# Substitutions in a nanobody against a DUF3263 domain-containing protein

The target was a DUF3263 domain-containing protein from Nocardiaceae.

Target sequence: MDTDSAMIDFAVKWRHWDGGPDEDIFVEFGIPAYQFFFRLRRLLSTHRWHQLTPHLITQLTDICERRLHVPQTRAG

Starting nanobody, numbered sequentially along the chain: EVQLLESGGGEVQPGGSLRLSCAASGFIKGFVLMSWYRQAPGKQREWVSIINSDDEILYAESVKGRFTISRDNAKNTLYLQMSSLRAEDTAVYYCARKVVSLDSSGGLSEQYWGQGTLVTVKP

Structure prediction before any mutation:
Amino acid sequence: MDTDSAMIDFAVKWRHWDGGPDEDIFVEFGIPAYQFFFRLRRLLSTHRWHQLTPHLITQLTDICERRLHVPQTRAG
Amino acid sequence: EVQLLESGGGEVQPGGSLRLSCAASGFIKGFVLMSWYRQAPGKQREWVSIINSDDEILYAESVKGRFTISRDNAKNTLYLQMSSLRAEDTAVYYCARKVVSLDSSGGLSEQYWGQGTLVTVKP
């Protein structure tokens, strides 16, 4: 079980919902959303993912940049 | 080879309190996610509260303000203090543990589960 692959799979699953709710990310990976998307952006830029098309890589990278550029203030 | 053993379940009146414990045996190294889940009859298992190795905590909305998760690293034990209990809290409560490696060489372990402890809140 590879955490990097699990993060990619999670982001693909949630791609139509802006990468997924903060709580679902914490439940699955035990880290805040900003840390998740920071790590994910790095993975997308530094690793080769044979299961991802260039379009999908662009889509996921855009999601990461949106989630990192406007950090969420948790309402609870 | 991690074994988890829950205790502290029982019957309680509405508004009452219980403290659940989860003792872990076996060696675990790395960043650890520790959780309480529950399963009511006829429903899917759902997360209740989660704590990580940095003591960051999440509660399900339905229990926020009533339940408190904590841990004792020296005893390798996870706790759930339940207060203001309601009939809807009746369920089998499960302890769970997962190792999450966030470095380039690590992986995500399977989730280890305890056998569960029954909490019944009488009508």
């Amino acid at each position: 079980m590879d955490t990097d692959s699990a993060m990619i799979d999670f982001a693909v699953k949630w791609r139509h919902w802006d990468g997924g709710p903060d709580e679902d990310i914490f439940v699955e990976f035990g880290i805040p959303a900003y840390q998740f998307f920071f790590r994910l952006r790095r993975l997308l830029s530094t690793h080769r993912w044979h299961q991802l098309t260039p379009h999908l890589i662009t889509q996921l990278t855009d999601i990461c940049e949106r989630r990192l550029h406007v950090p969420q203030t948790r309402a609870g | 080879e991690v074994q988890l053993l829950e205790s502290g379940g029982g019957e309680v009146q509405p508004g009452g309190s219980l403290r659940l414990s989860c003792a872990a045996s076996g060696f675990i190294k790395g960043f650890v996610l520790m959780s309480w889940y529950r399963q009511a009859p006829g429903k899917q298992r759902e997360w209740v509260s989660i704590i990580n190795s940095d003591d960051e905590i999440l509660y399900a909305e339905s229990v926020k303000g009533r339940f408190t998760i904590s841990r004792d690293n020296a005893k390798n034990t996870l706790y759930l203090q339940m207060s203001s209990l309601r009939a809807e809290d009746t369920a089998v409560y499960y302890c769970a543990r997962k190792v999450v490696s966030l470095d380039s060489s690590g992986g995500l372990s399977e989730q280890y589960w305890g056998q569960g402890t029954l909490v019944t809140v009488k009508p």

All structures and binding outcomes were computed rather than measured.

## L102Y

Relative to the starting sequence, L102Y made the nanobody a better predicted binder. In CDR3, Leu102 had rested against target Ile31 and Arg39. Tyrosine kept that packing, reached target Thr3 and exchanged a hydrogen bond to Arg39 for one to the backbone of target Phe29. A ring with a polar tip probably suited this mix of side chains and exposed backbone. The variant became the parent sequence.

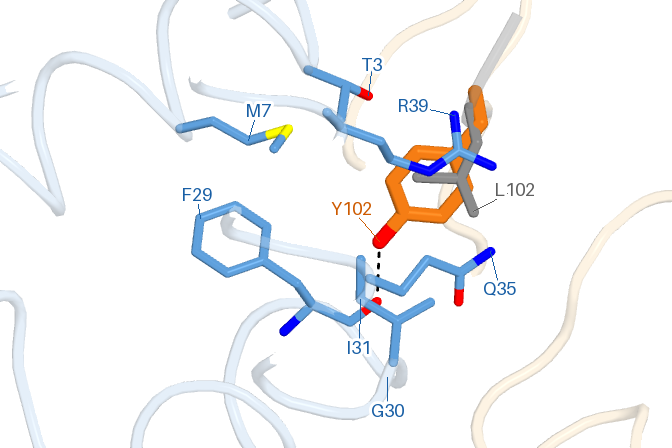
L102Y, with the old side chain gray, the new one orange and target residues, including Thr3, Phe29, Ile31 and Arg39, blue. These views use one predicted model apiece and draw its polar contacts as dashes; a bond that most other predictions lack is treated as absent in the text.

## F31H+I50G+G107S

Following F31H+I50G+G107S, the nanobody was predicted to bind much more strongly. His31 in CDR1 retained phenylalanine's contacts with target Gly30 and Ile31 and added a hydrogen bond to the Gly30 backbone. Gly50 in CDR2 gave up packing against target Phe26 and Val27, but binder Leu33 now reached both and framework Trp47 reached Phe26, suggesting that isoleucine had been in their way. Position 107 lost its backbone hydrogen bond to target Thr3. All three substitutions were carried forward.

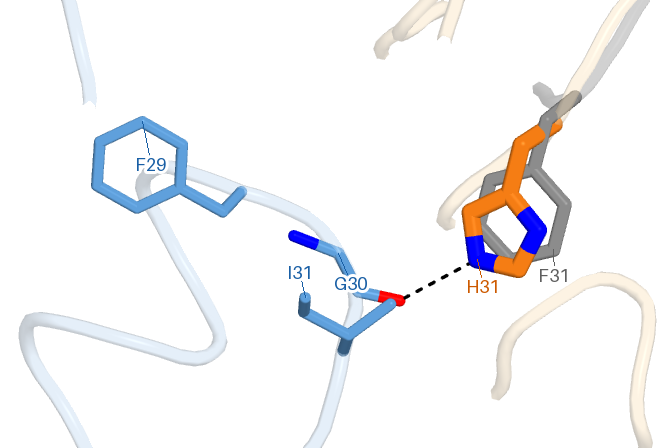
F31H beside target Phe29, Gly30 and Ile31.

## L33Y+G50R+L108F

For this nanobody, L33Y+G50R+L108F greatly hindered predicted binding. No reliable complex emerged, so the new contacts were unknown. Leu33 and Gly50 had both faced target Phe26, where two larger side chains may have found no room, although a cost from Phe108 could not be excluded.

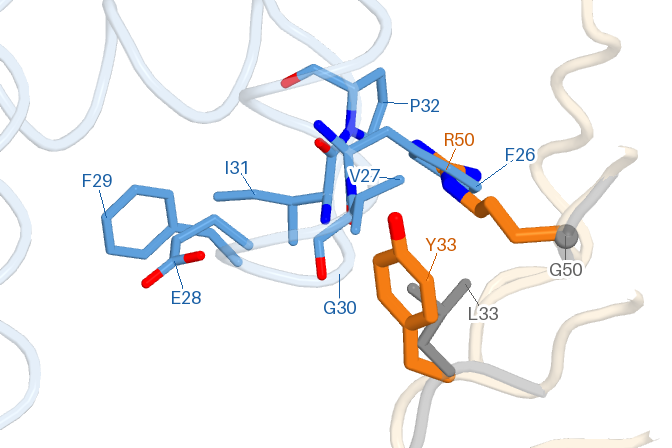
L33Y+G50R overlaid on the parent pose, near target Phe26, Val27 and Gly30.

## H31Y+G50I+Y102L+L108Y

With the parent sequence as the baseline, H31Y+G50I+Y102L+L108Y sharply lowered predicted affinity. Tyr31 and Leu102 lacked the hydrogen bonds to target Gly30 and Phe29, respectively. Ile50 again covered target Phe26 and Val27, while binder Leu33 and Trp47 lost their recently gained contacts. Tyr108 spread across the target's N-terminus and hydrogen-bonded to its Glu28, but this did not compensate.

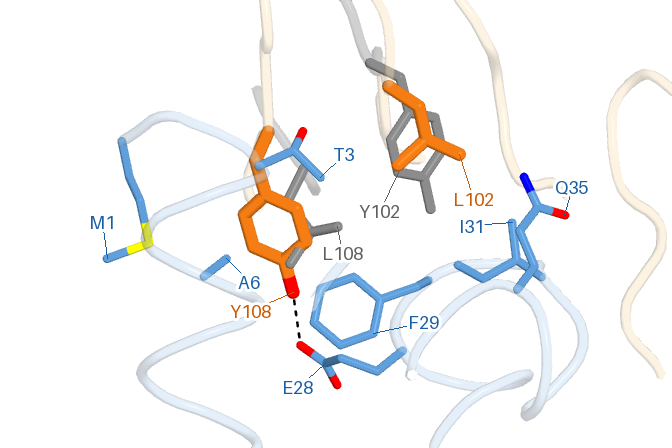
Y102L+L108Y with target Met1, Thr3, Glu28, Phe29 and Ile31.

## H31Y+Y102L+L108Y

Relative to the parent sequence, H31Y+Y102L+L108Y gave a poorer predicted binder. Tyr31 and Leu102 only grazed the target, without their predecessors' hydrogen bonds, and Tyr108 lost leucine's hold on target Ala6 and Phe29. This variant differed from the previous one only in keeping Gly50, so its smaller loss argued against isoleucine there.

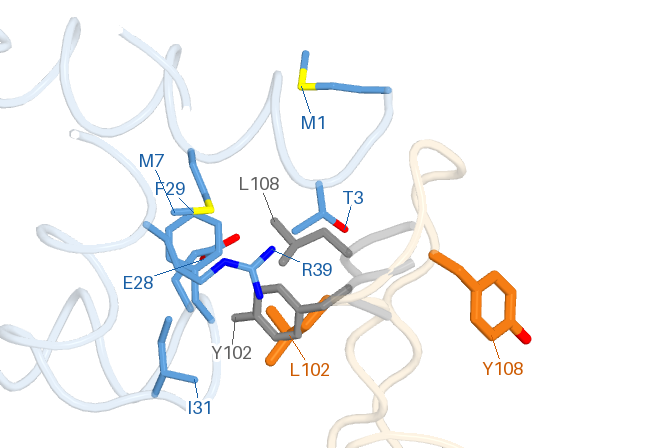
Y102L+L108Y with target Met1, Thr3, Phe29, Ile31 and Arg39.

## S109V

Following S109V, the nanobody was expected to bind about as strongly as before. Neither serine nor valine at this CDR3 position made lasting contact with the target, and small shifts elsewhere had no evident net effect. The parent sequence was retained.

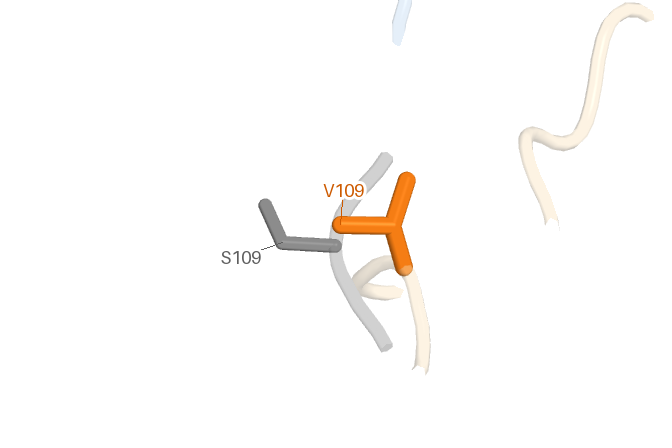
S109V, with no target residue near enough to draw.

## E56I+V100I+S101H+G106V

E56I+V100I+S101H+G106V helped predicted binding. In CDR2, Ile56 lost glutamate's hydrogen bond to target Tyr34 but stayed against Pro32, a plausible partner for a nonpolar side chain. Ile100 kept valine's contact with target Phe29 and extended to Thr3. His101 preserved a backbone hydrogen bond to that threonine, whereas Val106 lost one. Elsewhere, binder Asn52 gained packing against target Phe26, and binder Lys98 bonded to the backbone of target Val27. No single substitution could be credited, and all four entered the parent sequence.

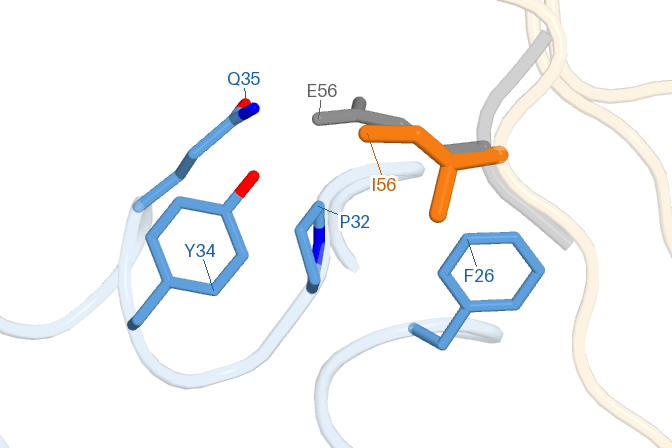
E56I beside target Phe26, Pro32, Tyr34 and Gln35.

## H101Q

With the new parent sequence as the baseline, H101Q left predicted affinity essentially level. Position 101 bonded to target Thr3 through its backbone, which glutamine supplied just as histidine had. His101 was retained.

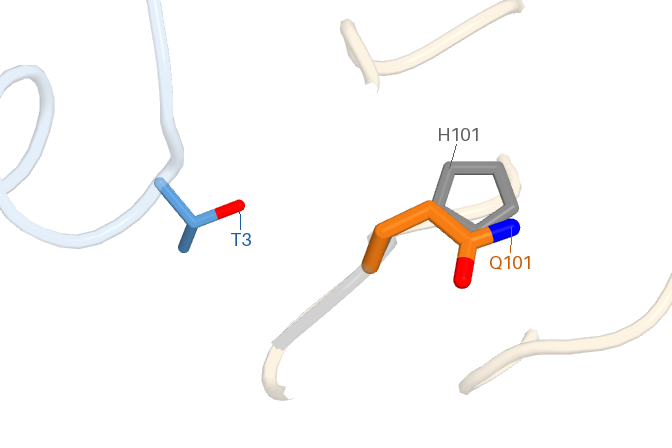
H101Q beside target Thr3.

## S107T

Relative to the parent sequence, S107T gave a roughly equivalent predicted binder. Serine had brushed target Met1 and Asp2, and threonine brushed only Met1, so the extra methyl group apparently found little to do. Ser107 stayed.

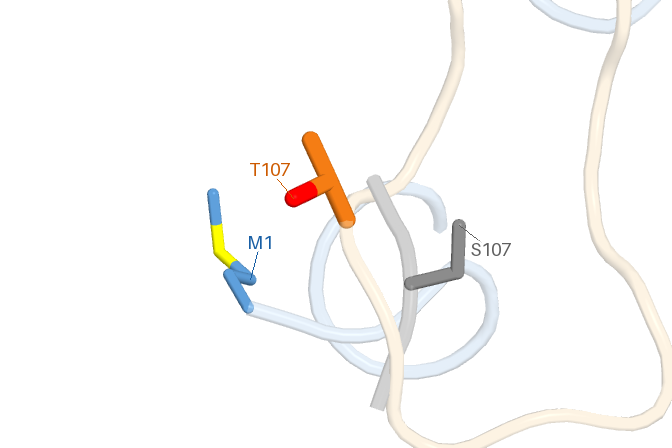
S107T beside target Met1.

## H31Y

Following H31Y, the nanobody was predicted to bind more weakly. Tyrosine still lay against target Ile31 but lost both the packing and the hydrogen bond at Gly30. Glycine leaves its backbone accessible, and the compact histidine ring probably placed a donor there that the longer tyrosine could not.

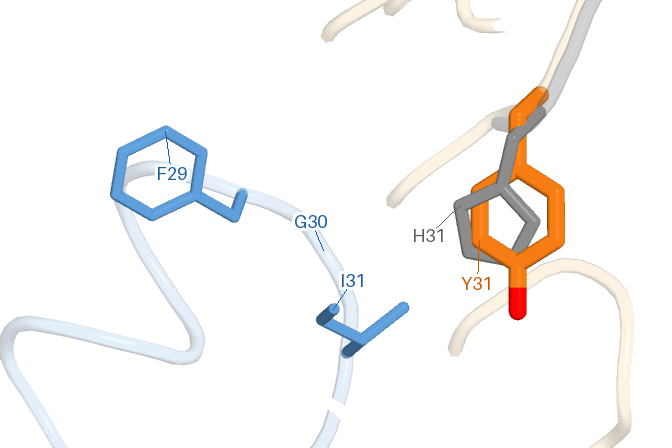
H31Y beside target Phe29, Gly30 and Ile31.

## L33W+N52Y+I56M+K98H

For this nanobody, L33W+N52Y+I56M+K98H severely hindered predicted binding. The variant could not be placed on the target with confidence. Large rings at 33 and 52 may have crowded target Phe26 and Gly30, and a shorter, mostly neutral histidine was unlikely to replace the salt bridge from Lys98 to target Glu28.

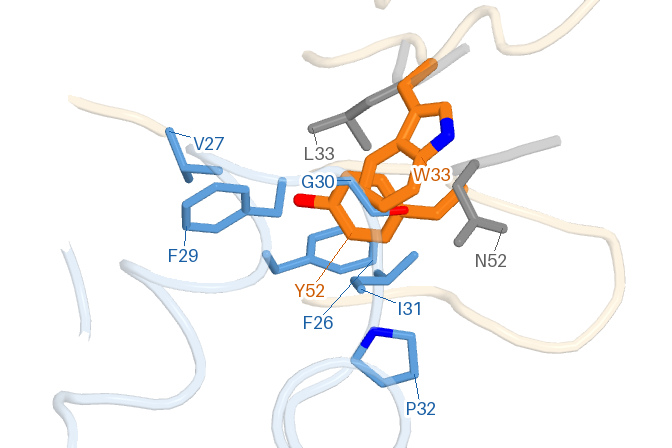
L33W+N52Y overlaid on the parent pose, near target Phe26, Gly30 and Pro32.

## G50I+H101S+Y102F+Q111D

Against the parent baseline, G50I+H101S+Y102F+Q111D greatly lowered computed affinity. Ile50 returned to target Phe26 and Val27, and binder Trp47 again lost its contact with Phe26. Phe102 packed extensively but, lacking a hydroxyl, made no hydrogen bond to target Phe29. These seemed the likelier causes, since Ser101 kept its backbone bond and position 111 remained off the interface.

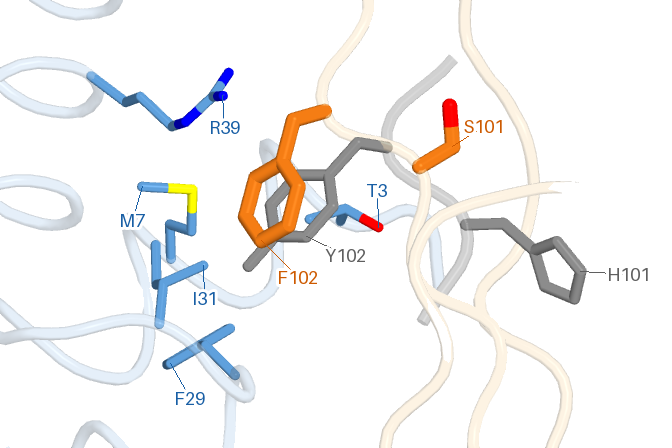
H101S+Y102F with target Thr3, Met7, Phe29, Ile31 and Arg39.

## L33D+I51L+I100V

Relative to the parent sequence, L33D+I51L+I100V made a far poorer predicted binder. No dependable binding geometry was found. Ile51 had scarcely met the target and Val100 had served in earlier designs, so suspicion fell on Asp33, which would put a charge against nonpolar target Phe26 and Val27.

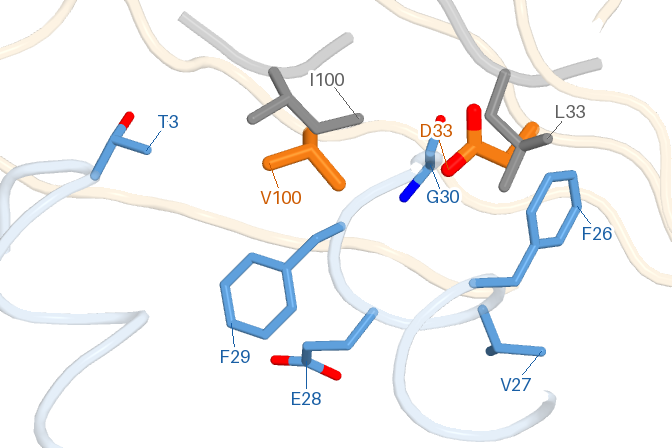
L33D+I100V with target Thr3, Phe26, Val27 and Phe29.

## I56L+I100T+L108W

Following I56L+I100T+L108W, modelled binding was weaker. Leu56 still met target Pro32, but the smaller, polar Thr100 only skimmed target Thr3 and Phe29, a plausible source of the loss. Trp108 covered much more of the target's N-terminus than leucine had, yet did not rescue the variant.

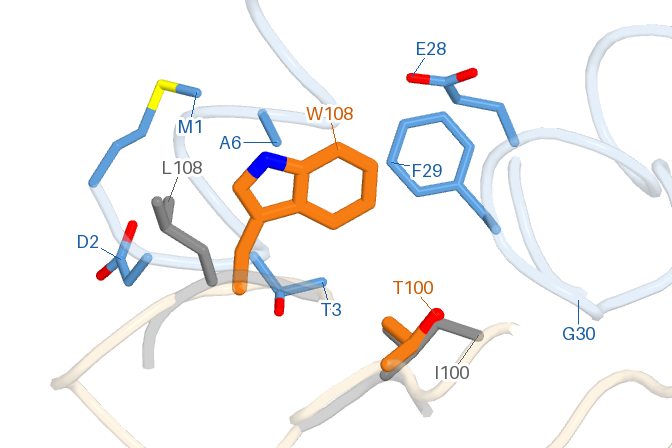
I100T+L108W with target Met1, Thr3, Ala6, Glu28 and Phe29.

## G50A+I51V+I100A+Y102R

G50A+I51V+I100A+Y102R strongly hindered predicted binding. The nanobody shifted on the target, with Ala50 against target Phe26 and Val51 still marginal. Ala100 and Arg102 both lost steady contact. Alanine was probably too short to reach target Phe29, and arginine may have been repelled by target Arg39.

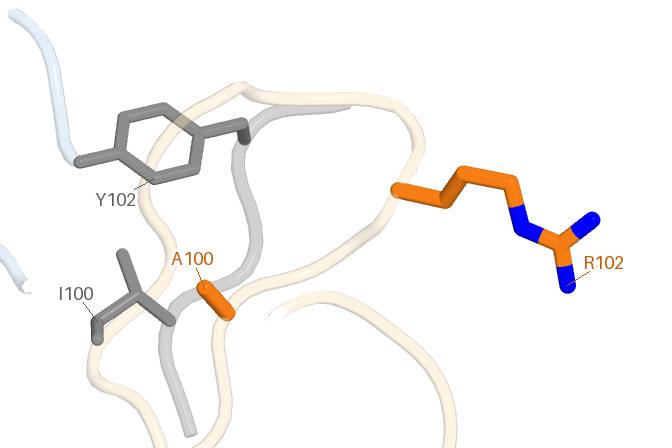
I100A+Y102R, with the parent nanobody overlaid on the new pose and no target residue near enough to draw.

## K98H+H101Y+Y102E

With the parent sequence as the baseline, K98H+H101Y+Y102E steeply lowered predicted affinity. The complex was too uncertain for contacts to be read. Two likely CDR3 anchors had been replaced together: the lysine paired with target Glu28 and the tyrosine lying against target Thr3, Ile31 and Arg39.

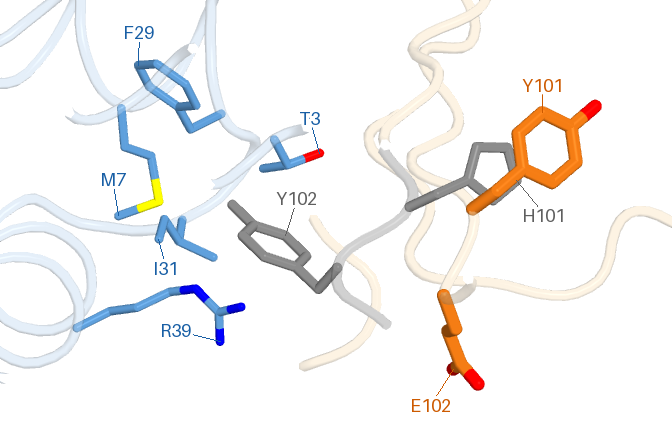
H101Y+Y102E overlaid on the parent pose, near target Thr3, Phe29, Ile31 and Arg39.

## H31Y+D55G+Y102L+L108Y

Relative to the parent sequence, H31Y+D55G+Y102L+L108Y yielded a poorer predicted binder. Tyr31 lost the hydrogen bond to target Gly30, Leu102 kept only a glancing contact with target Thr3, and position 55 stayed clear of the interface. Tyr108 added hydrogen bonds to target Met1 and Glu28, but these apparently counted for less than those surrendered.

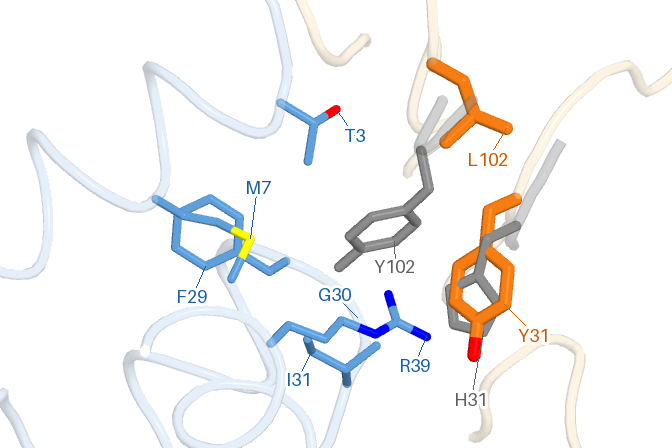
H31Y+Y102L with target Thr3, Phe29, Gly30, Ile31 and Arg39.

## Y102T

Following Y102T, the nanobody was predicted to bind far more weakly. Threonine maintained none of tyrosine's contacts, and binder His31 also lost its packing against target Ile31. A hydroxyl alone was evidently insufficient without a ring to provide reach and surface.

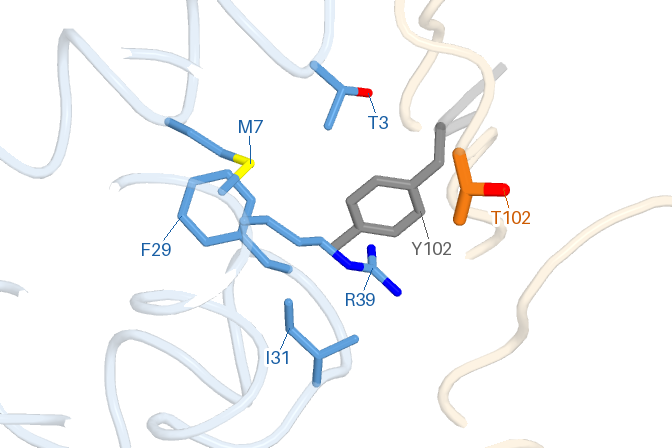
Y102T with target Thr3, Met7, Phe29, Ile31 and Arg39.

## H101L

For this nanobody, H101L was approximately neutral for predicted binding. The backbone hydrogen bond to target Thr3 survived another change of side chain, and a new salt bridge between binder Asp103 and target Arg39 brought no clear benefit. The substitution was not adopted.

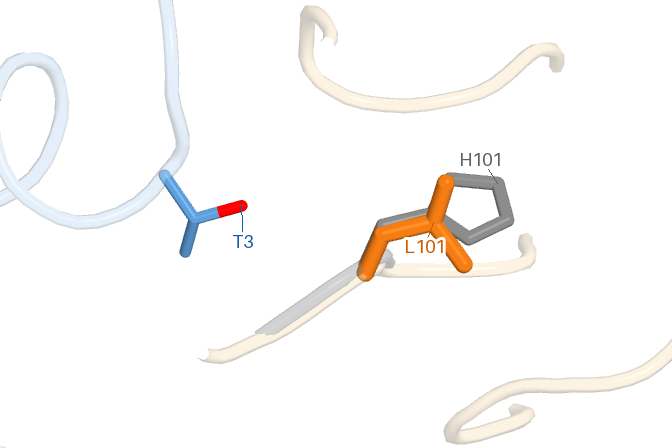
H101L beside target Thr3.

## The final design and the target's preferences

The best design, predicted to bind far better than the start and modelled with a confident interface, carried F31H+I50G+E56I+V100I+S101H+L102Y+G106V+G107S.

Final sequence: EVQLLESGGGEVQPGGSLRLSCAASGFIKGHVLMSWYRQAPGKQREWVSGINSDDIILYAESVKGRFTISRDNAKNTLYLQMSSLRAEDTAVYYCARKVIHYDSSVSLSEQYWGQGTLVTVKP

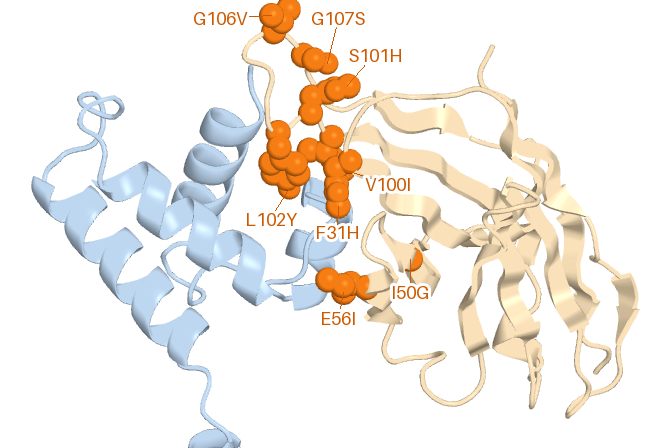
The final complex, with the target pale blue, the nanobody pale orange and side chains that differ from the start as orange spheres.

The predictions favored a binder that fitted closely around the target from Phe26 to Pro32 and hydrogen-bonded to its exposed backbone. The clearest preferences were for binder Tyr102, combining aromatic packing with a bond to target Phe29; His31, bonding to target Gly30; and glycine over isoleucine at 50, apparently letting Leu33 and Trp47 settle against the target helix. Contacts and combined substitutions suggested, less directly, keeping aliphatic residues at 33, 56 and 100, a small polar Asn52, and a positive Lys98 opposite target Glu28.

Binder positions 101, 107 and 109 tolerated the single substitutions tried. The predictions disfavored tyrosine at 31 and variants that added bulk at 50, put a ring or charge at 33, shortened Ile100, or replaced Lys98 or Tyr102. Extra aromatic contacts at 108 never made up for such losses.